# Reading an Antibody Interface Around One Arginine

The most distinctive residue of this site is an arginine on an exposed strand of the target. It carries a positive charge, and both chains of the antibody reach it. The target is a type I restriction endonuclease from Burkholderiales, possibly one domain of it; such enzymes cut foreign DNA. The binder is an antibody Fv, with a heavy chain (HC) and a light chain (LC). Everything below about structure or binding comes from computer prediction, and nothing was measured.

Target sequence: MAQNTNEAFSRVKIDAQLRDEGWDVLDTNAVRFEYVLPDRTKADYVLCDRNGRALAVIEAKKASINPTEAEAQAKGYAEQLHVPYIFLANGDEIRFWEWQREAFPRVVKTFFSQGDLERRAATAQVKRDPMTVPVDRRIVERDYQIDCIDTLDLPWNFRTS

Starting binder, HC then LC: VH: EVQLVESGGGVVQPGRSLRLSCAASGFTFSDYYMHWVRQAPGKGPEWVAVIGYDNSNKHSADSVKGRFTISRDNSFNTLYLQMNSLGPEDTAVYYCAREEILDVNGLPIVVIEFWGQGTLVTVSS VL: QSVLTQPPSVSGAPGQRVTISCTGSSSNTERGIVVHWYQQLPGRAPKLLIFDNKYRLSGVPDRFSGSKSGTSASLAITGLQTEDEAYYYCQSRGSMDDGDVFGGGTKVTVL

This is the structural model for those sequences.
């Protein structure tokens, strides 16, 4: 009860901080919340570019959780989503972590805007790892034609047999 | 083609047990998370349980927790639902369903896409 | 979101447009909703039509479309046809802690 209340309070602050940087939390192409991953764990936030590609995860830290444990959870989410950026936030402090290139998160004053994250990804030449979570050991790839008029705006589904 | 065939339904008295089976074919069964979803007469579907690739990552709905157990046998391509302490509220068609991961711009979107025809469980005196 | 609310019924004449809403009961009304949409014909299992609010599966007619408005998701059927008479359900994916959730369903009646 108290931990859920503290986490809810942190998420209200985080949502406000995101809106302050131009994120529209009602735009599910840009901001995903409580995103259920293929292993059915839940990322608190996923930030996406204007095309819907994932760029970052946000881990909303609870006051009672060990900082090292929060970092490990966030890395697990980032690996499944193949994103280069992690934010660790509690509503008061925001830490930014390029976890594949940096050993530790660092404090920042604000979240980065969508445009800033897109520019950072392009400038750093961030390479996305192959999409291993859906097929990492036992997931099959399937081809689907997914669009409203058979256009080419959607990726194919994948699986292996 | 993907085929999911449920069996083991029937009429039982309250308090009794049933075991449902789902025979899977047309795909590599061990590569997929599997679900049971039920639908009471005149109502919407109600998710019951999910199981990961190897009898791990099990989770069930609060309405059945402690009474129902999902399991699988990958060597026989079969999903199971053990239902204990059945009551009238458990009367429903029970569907076996396969989870699918769809990729949109690199983002994994997980859905319950393939469903069997269902097996009817009726709990009455 | 432990409850998804849909209208119990909607109706339209052939050729008309109908819409079905799906609203979460979460107290966080400032966040977007993401659902998948299913059609259920009489005597059949549900069939996935639209996923992630807006993406249509292959083989689903383009008169079916999904969208969102604020904290609500919608399924639209344009050019309504008699074979579209069915129940339609929205569904949200749950974590290991929350479980998956289906809406109560909307009966579409073709007049």
């Amino acid at each position: 009860m108290a931990q859920n209340t503290n986490e809810a309070f942190s998420r209200v602050k985080i949502d406000a901080q995101l809106r302050d940087e131009g994120w529209d939390v009602l735009d599910t192409n840009a901001v995903r919340f409580e995103y259920v991953l293929p292993d059915r764990t839940k990322a608190d936030y996923v930030l996406c570019d204007r095309n819907g590609r994932a760029l970052a995860v946000i881990e909303a830290k609870k006051a009672s959780i060990n900082p090292t444990e929060a970092e490990a959870q966030a890395k697990g989410y980032a690996e499944q989503l193949h994103v280069p950026y992690i934010f660790l936030a509690n509503g008061d402090e925001i830490r930014f972590w390029e976890w594949q290139r940096e050993a530790f998160p660092r404090v920042v004053k604000t979240f980065f805007s969508q445009g800033d994250l897109e520019r950072r990804a392009a400038t750093a030449q961030v390479k996305r790892d192959p999409m291993t979570v859906p097929v990492d050991r036992r997931i099959v790839e399937r081809d689907y034609q997914i669009d409203c008029i058979d256009t080419l705006d959607l990726p194919w589904n994948f699986r292996t047999s | 083609e993907v085929q999911l065939v449920e069996s083991g339904g029937g009429v039982v008295q309250p308090g009794r047990s049933l075991r449902l089976s789902c025979a899977a074919s047309g795909f590599t069964f061990s590569d997929y998370y599997m679900h049971w979803v039920r639908q009471a007469p005149g109502k919407g579907p109600e998710w019951v349980a999910v199981i990961g690739y190897d009898n791990s990552n099990k989770h069930s709905a609060d309405s059945v927790k402690g009474r129902f157990t999902i399991s699988r046998d990958n060597s026989f391509n079969t999903l199971y639902l053990q239902m204990n302490s059945l009551g009238p509220e458990d009367t429903a068609v029970y569907y076996c369903a396969r989870e699918e991961i769809l990729d949109v711009n690199g983002l994994p979107i997980v859905v319950i896409e393939f469903w069997g025809q269902g097996t009817l469980v009726t709990v009455s005196s | 979101q432990s409850v998804l609310t849909q209208p119990p019924s909607v109706s339209g004449a052939p050729g008309q447009r109908v819409t079905i809403s799906c609203t979460g009961s979460s107290s966080n009304t400032e966040r977007g909703i993401v659902v998948h949409w299913y059609q259920q014909l009489p005597g059949r299992a549900p069939k996935l039509l639209i996923f992630d609010n807006k993406y249509r599966l292959s083989g689903v007619p383009d008169r079916f479309s999904g969208s969102k408005s604020g904290t609500s998701a919608s399924l639209a059927i344009t050019g309504l046809q008699t074979e579209d008479e069915a129940y339609y359900y929205c569904q949200s994916r749950g974590s290991m802690d929350d479980g998956d959730v289906f809406g109560g369903g909307t009966k579409v009646t073709v007049l």

Residues are numbered sequentially along each chain. The arginine is target Arg40. In the starting model, HC Glu99 and LC Asp100 form salt bridges with it, and HC Tyr33 packs against it. Nearby, CDR-H3 lies over target Tyr35 and Pro38, while LC Asp52 pairs with target Arg32 and LC Asp98 with target Lys42. Each candidate below is compared with the baseline, the best design so far.

## CDR-H3 beside Pro38

The first candidate carries HC Val110 to Pro. Val110 sits late in CDR-H3 and packs on target Pro38. In which direction does the mutation shift predicted affinity?

Result: Downward, and by a large margin; the baseline stays. The model gives no trustworthy placement for Pro110, so contacts cannot explain the drop. Proline's rigidity may not suit the loop here.

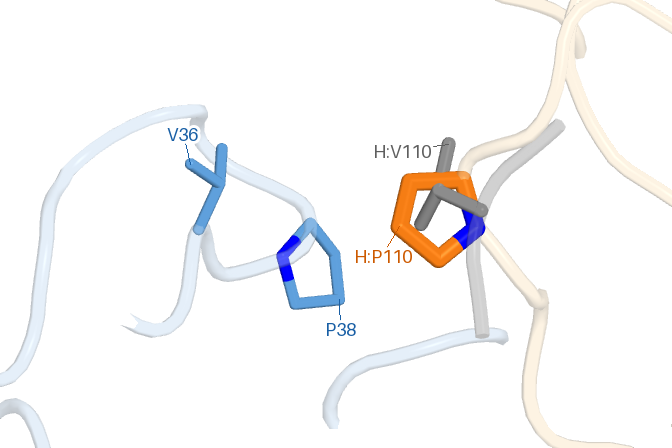
HC Val110 to Pro near target Val36 and Pro38, with the old side chain gray, the new one orange and the target's residues blue. Here and below, any dashes link polar atoms that lie close in one sampled model; the text follows the consensus of the predictions, so the two can differ.

## CDR-H1 facing Arg138

HC Asp31, in CDR-H1, packs on target Arg138 and Val140. The next candidate makes it Trp. Does Asp31 to Trp weaken or strengthen predicted binding?

Result: It weakens it, so the baseline stays. The pose shifts, and Trp31 keeps Val140 but loses Arg138. The bulk of tryptophan is probably hard to fit here.

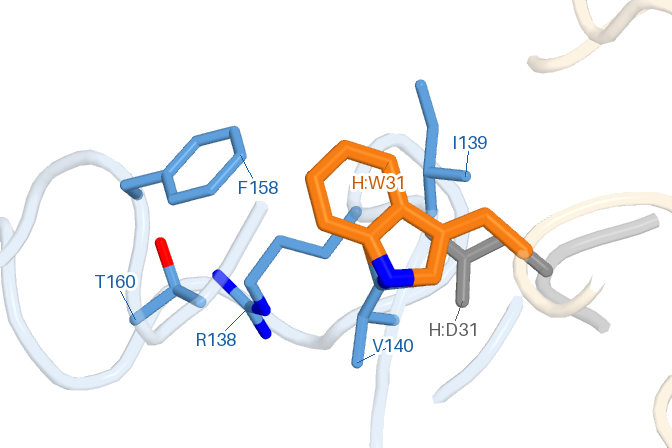
HC Asp31 to Trp, with target Arg138, Ile139, Val140, Phe158 and Thr160.

The same residue now becomes a smaller, neutral one, Asp31 to Gln. True or false: relative to the baseline, this mutation should favor binding.

Result: False; predicted binding is about the same, and the baseline stays. Gln31 has no lasting contact with the target in a shifted pose. The original contacts at this position seem to contribute little.

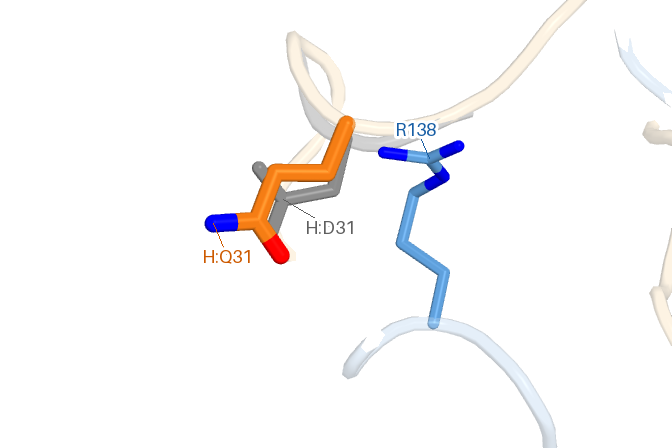
HC Asp31 to Gln, with target Arg138.

## Along the CDR-H3 loop

HC Asp103, in CDR-H3, makes no steady contact with the target. The candidate is Asp103 to Glu, which keeps the negative charge and lengthens the side chain. Does predicted binding go down?

Result: No, it goes up, and Glu103 joins the baseline. Glu103 itself makes only a fleeting contact with target Glu141, another acid, which hardly explains a gain. The pose also shifts, and HC Val110 now packs on target Val36; that added nonpolar contact may help.

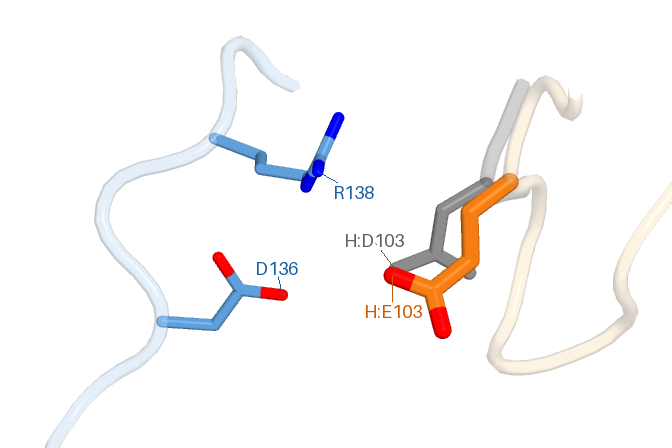
HC Asp103 to Glu, with target Asp136 and Arg138.

Two mutations come together next: HC Glu103 back to Asp, and HC Pro108 to Trp. Glu103 has its slight touch on Glu141. Pro108 makes a backbone hydrogen bond to target Tyr35 and packs on target Pro38 and Leu81. Which way does the pair move predicted affinity?

Result: Sharply downward; the baseline stays. Yet contacts are plentiful. Asp103 forms a salt bridge with target Arg137 and backbone hydrogen bonds with Arg138 and Val140. Trp108 keeps the Tyr35 bond and Pro38, loses Leu81, and packs on His82, Pro134 and Arg137. The contacts do not explain the fall, and the two mutations cannot be separated here.

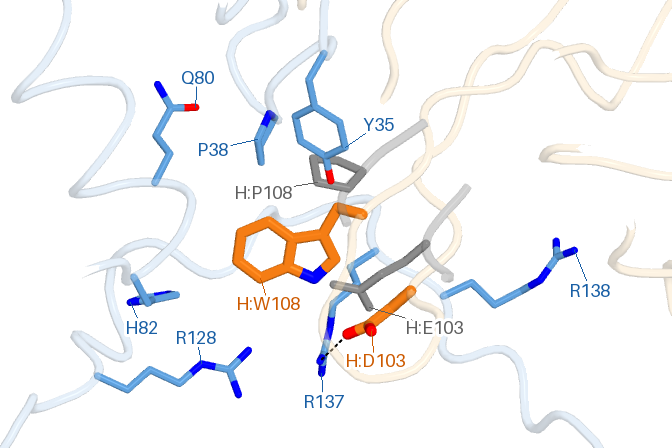
HC Glu103 to Asp and Pro108 to Trp, with target Tyr35, Pro38, His82, Arg137 and Arg138.

HC Val104, next to Glu103, has no steady target contact. Does Val104 to Ile, a slightly larger nonpolar residue, weaken or strengthen predicted binding?

Result: Neither; it holds about level, and the baseline stays. The pose shifts, Ile104 packs on target Tyr144, and LC Met96 gains a backbone hydrogen bond with Arg40. These additions bring no predicted benefit.

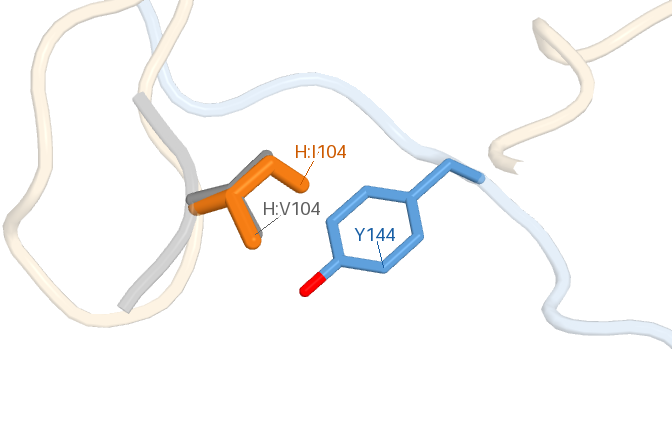
HC Val104 to Ile, with target Tyr144.

Another pair follows: HC Leu107 to His and LC Asp97 to Thr. Leu107 packs on target Tyr35, while Asp97, in CDR-L3, has no steady contact. True or false: the pair should favor binding over the baseline.

Result: False; it is predicted to disfavor binding strongly, and the baseline stays. Neither new residue is placed with confidence. Histidine is more polar than leucine and may suit the packing on Tyr35 less well, but the pair leaves the blame unassigned.

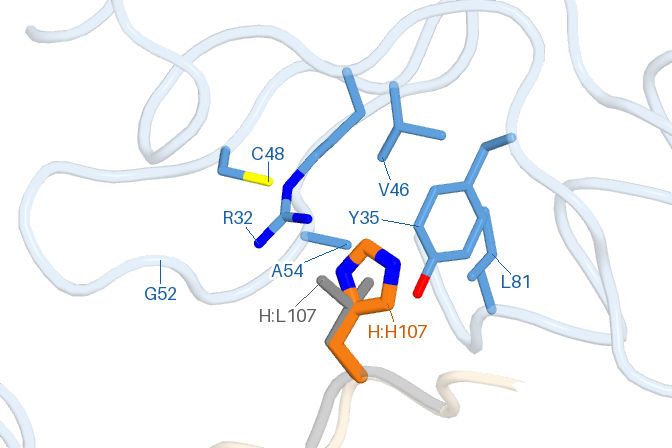
HC Leu107 to His, with target Arg32, Tyr35 and Leu81 among the residues around it.

## Both chains at Arg40

This candidate joins HC Tyr33 to Ile with LC Arg93 to Thr. Tyr33, in CDR-H1, packs on target Arg40; Arg93, in CDR-L3, brings a second positive charge close to that same arginine. After these mutations, is predicted binding lower?

Result: No, it is higher, and both mutations enter the baseline. Ile33 packs on target Asp39 and Arg40, and Thr93 on Val36. In the shifted pose, HC His35, LC Gly94 and LC Met96 all gain hydrogen bonds with Arg40, while LC Gly32 loses one with Val25. Removing a like charge beside Arg40 probably helps, though the two mutations were not tested apart.

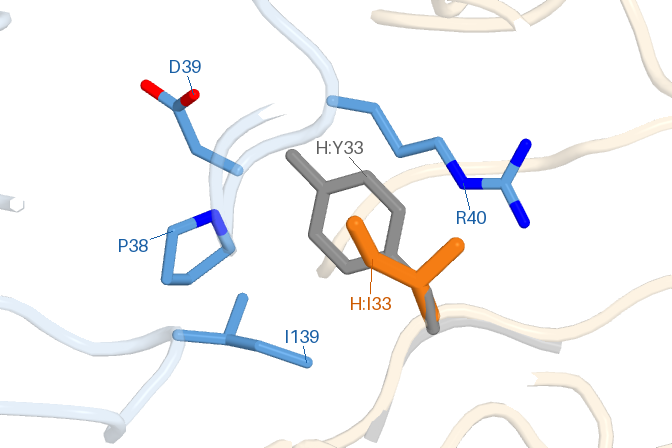
HC Tyr33 to Ile, with target Pro38, Asp39, Arg40 and Ile139.

## CDR-L1 against Phe33

LC Asn28, in CDR-L1, packs on target Phe33. In which direction does Asn28 to Pro shift predicted affinity?

Result: Neither; it is about unchanged, and the baseline stays. The pose shifts and Pro28 has no steady contact, so the packing on Phe33 seems to matter little.

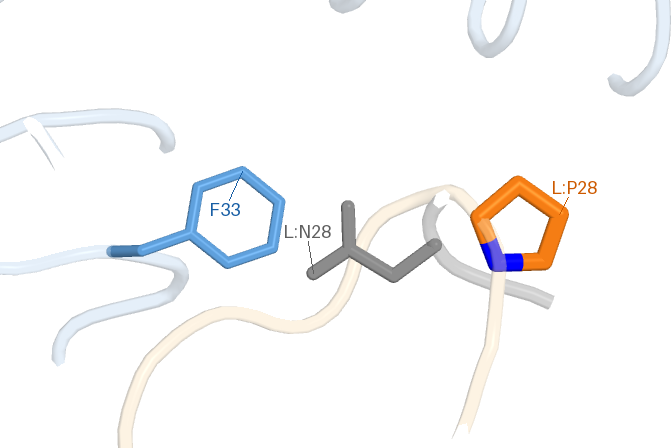
LC Asn28 to Pro, with target Phe33.

## Pro108 and its neighbors

HC Pro108 returns, this time changed alone. In the baseline it has its backbone hydrogen bond to Tyr35 and packs on Pro38 and Leu81. Does Pro108 to Val weaken or strengthen predicted binding?

Result: It weakens it greatly; the baseline stays. Val108 keeps the Tyr35 bond and Pro38 but loses Leu81. That is a small loss for so large a drop, so proline's rigidity may also matter.

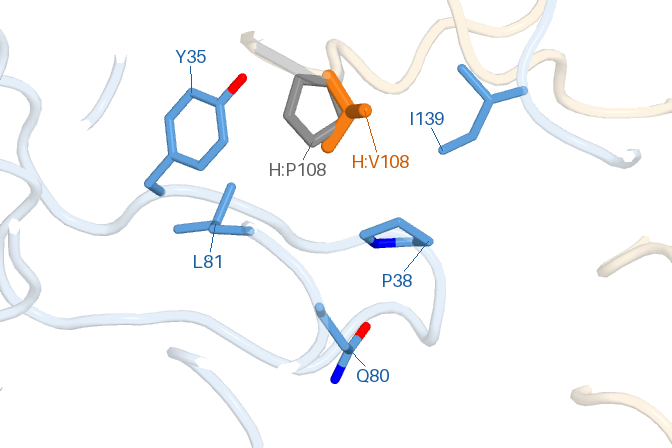
HC Pro108 to Val, with target Tyr35, Pro38, Gln80, Leu81 and Ile139.

HC Tyr32, in CDR-H1, has no steady contact in the baseline. True or false: Tyr32 to Asp, which adds a negative charge, should favor binding.

Result: False; predicted binding is about the same, and the baseline stays. Asp32 does form a salt bridge with target Arg138, but this pairing of opposite charges earns no predicted gain.

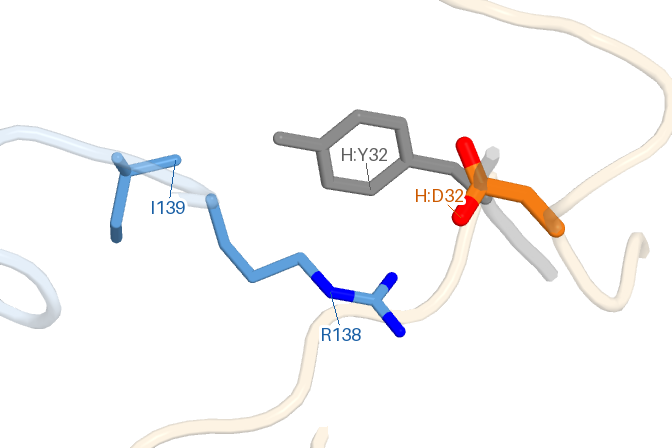
HC Tyr32 to Asp, with target Arg138 and Ile139.

Now Pro108 to Gln, a polar replacement for the residue that touches Tyr35, Pro38 and Leu81. Does predicted binding go down?

Result: Yes, far down, and the baseline stays. The pose is different. Gln108 keeps the backbone bond to Tyr35 and the packing on Pro38, but again loses Leu81. As with valine, losing proline's fixed shape may be part of the cause.

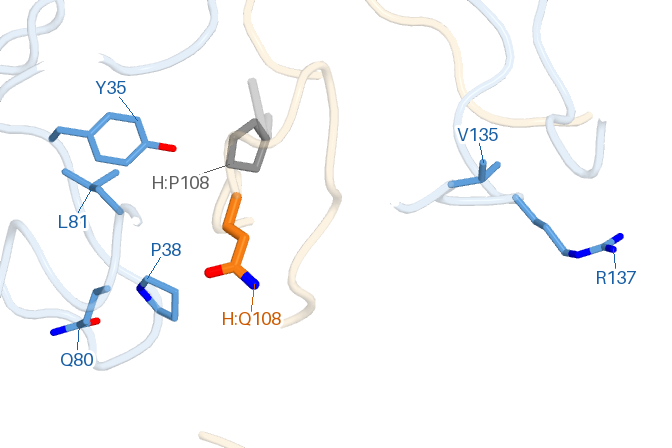
HC Pro108 to Gln, with target Tyr35, Pro38, Gln80, Leu81, Val135 and Arg137.

HC Asp31, which now packs only on Arg138, is changed to Met. Which way does predicted affinity move?

Result: Neither way; it stays about level, and so does the baseline. Met31 has no steady target contact. Like Gln31, it suggests that the negative charge is not essential here.

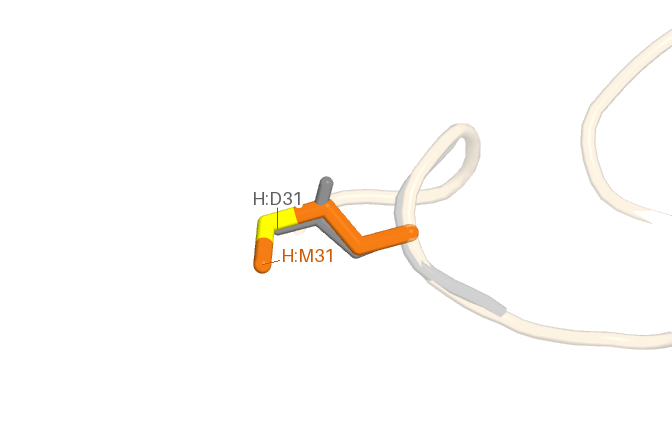
HC Asp31 to Met, with no target residue close enough to be drawn.

HC Glu99, in CDR-H3, packs on target Arg40 and forms a salt bridge with it. Does the shorter acid, Glu99 to Asp, weaken or strengthen predicted binding?

Result: Neither; it is about steady, and the baseline stays. Asp99 keeps the salt bridge but not the packing, while HC His35 and Val110 now pack on Arg40. The retained negative charge probably accounts for the tolerance.

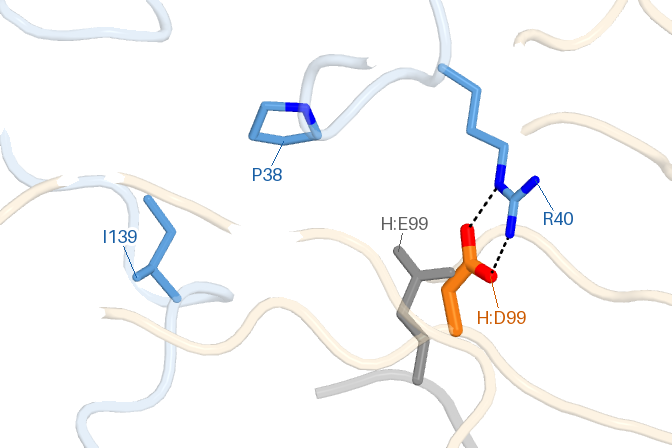
HC Glu99 to Asp, with target Pro38, Arg40 and Ile139.

The best design overall therefore carries three mutations: Asp103 to Glu and Tyr33 to Ile in HC, and Arg93 to Thr in LC. It is predicted to bind far better than the start.

Final binder, HC then LC: VH: EVQLVESGGGVVQPGRSLRLSCAASGFTFSDYIMHWVRQAPGKGPEWVAVIGYDNSNKHSADSVKGRFTISRDNSFNTLYLQMNSLGPEDTAVYYCAREEILEVNGLPIVVIEFWGQGTLVTVSS VL: QSVLTQPPSVSGAPGQRVTISCTGSSSNTERGIVVHWYQQLPGRAPKLLIFDNKYRLSGVPDRFSGSKSGTSASLAITGLQTEDEAYYYCQSTGSMDDGDVFGGGTKVTVL

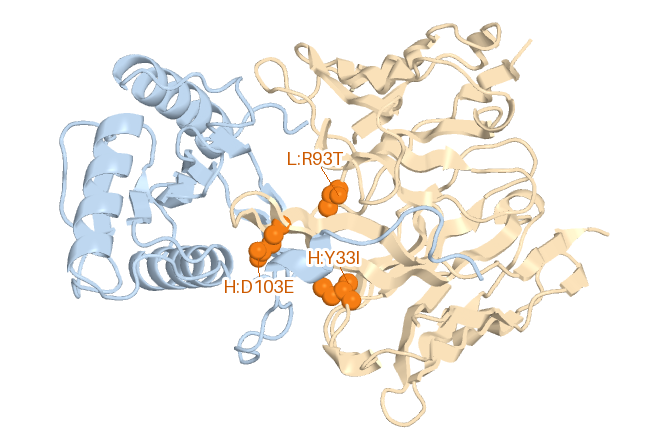
The whole final complex, target pale blue and binder pale orange, with the side chains that differ from the start as orange spheres.

## What this target wants from a binder

The predictions favor negative charge around Arg40. At HC 99 either acid serves, and LC Asp100 adds a second salt bridge, though it was never varied. HC Ile33 with LC Thr93 is favored as a pair over Tyr33 with Arg93, which argues, with some doubt, against placing another positive charge there.

HC 108 is the most demanding position tested: proline is favored, and valine and glutamine each cost a great deal on their own. At HC 110, keep valine and avoid proline. At HC 107, leucine on Tyr35 looks the safer choice, although histidine was tried only alongside a light-chain change. At HC 103, glutamate is favored over aspartate, for reasons the contacts leave unclear.

The edges are more forgiving. HC 31 accepts aspartate, glutamine or methionine but not bulky tryptophan, and the changes tried at HC 32, HC 104 and LC 28 make little difference. New contacts there, even a salt bridge with Arg138, are no promise of tighter predicted binding.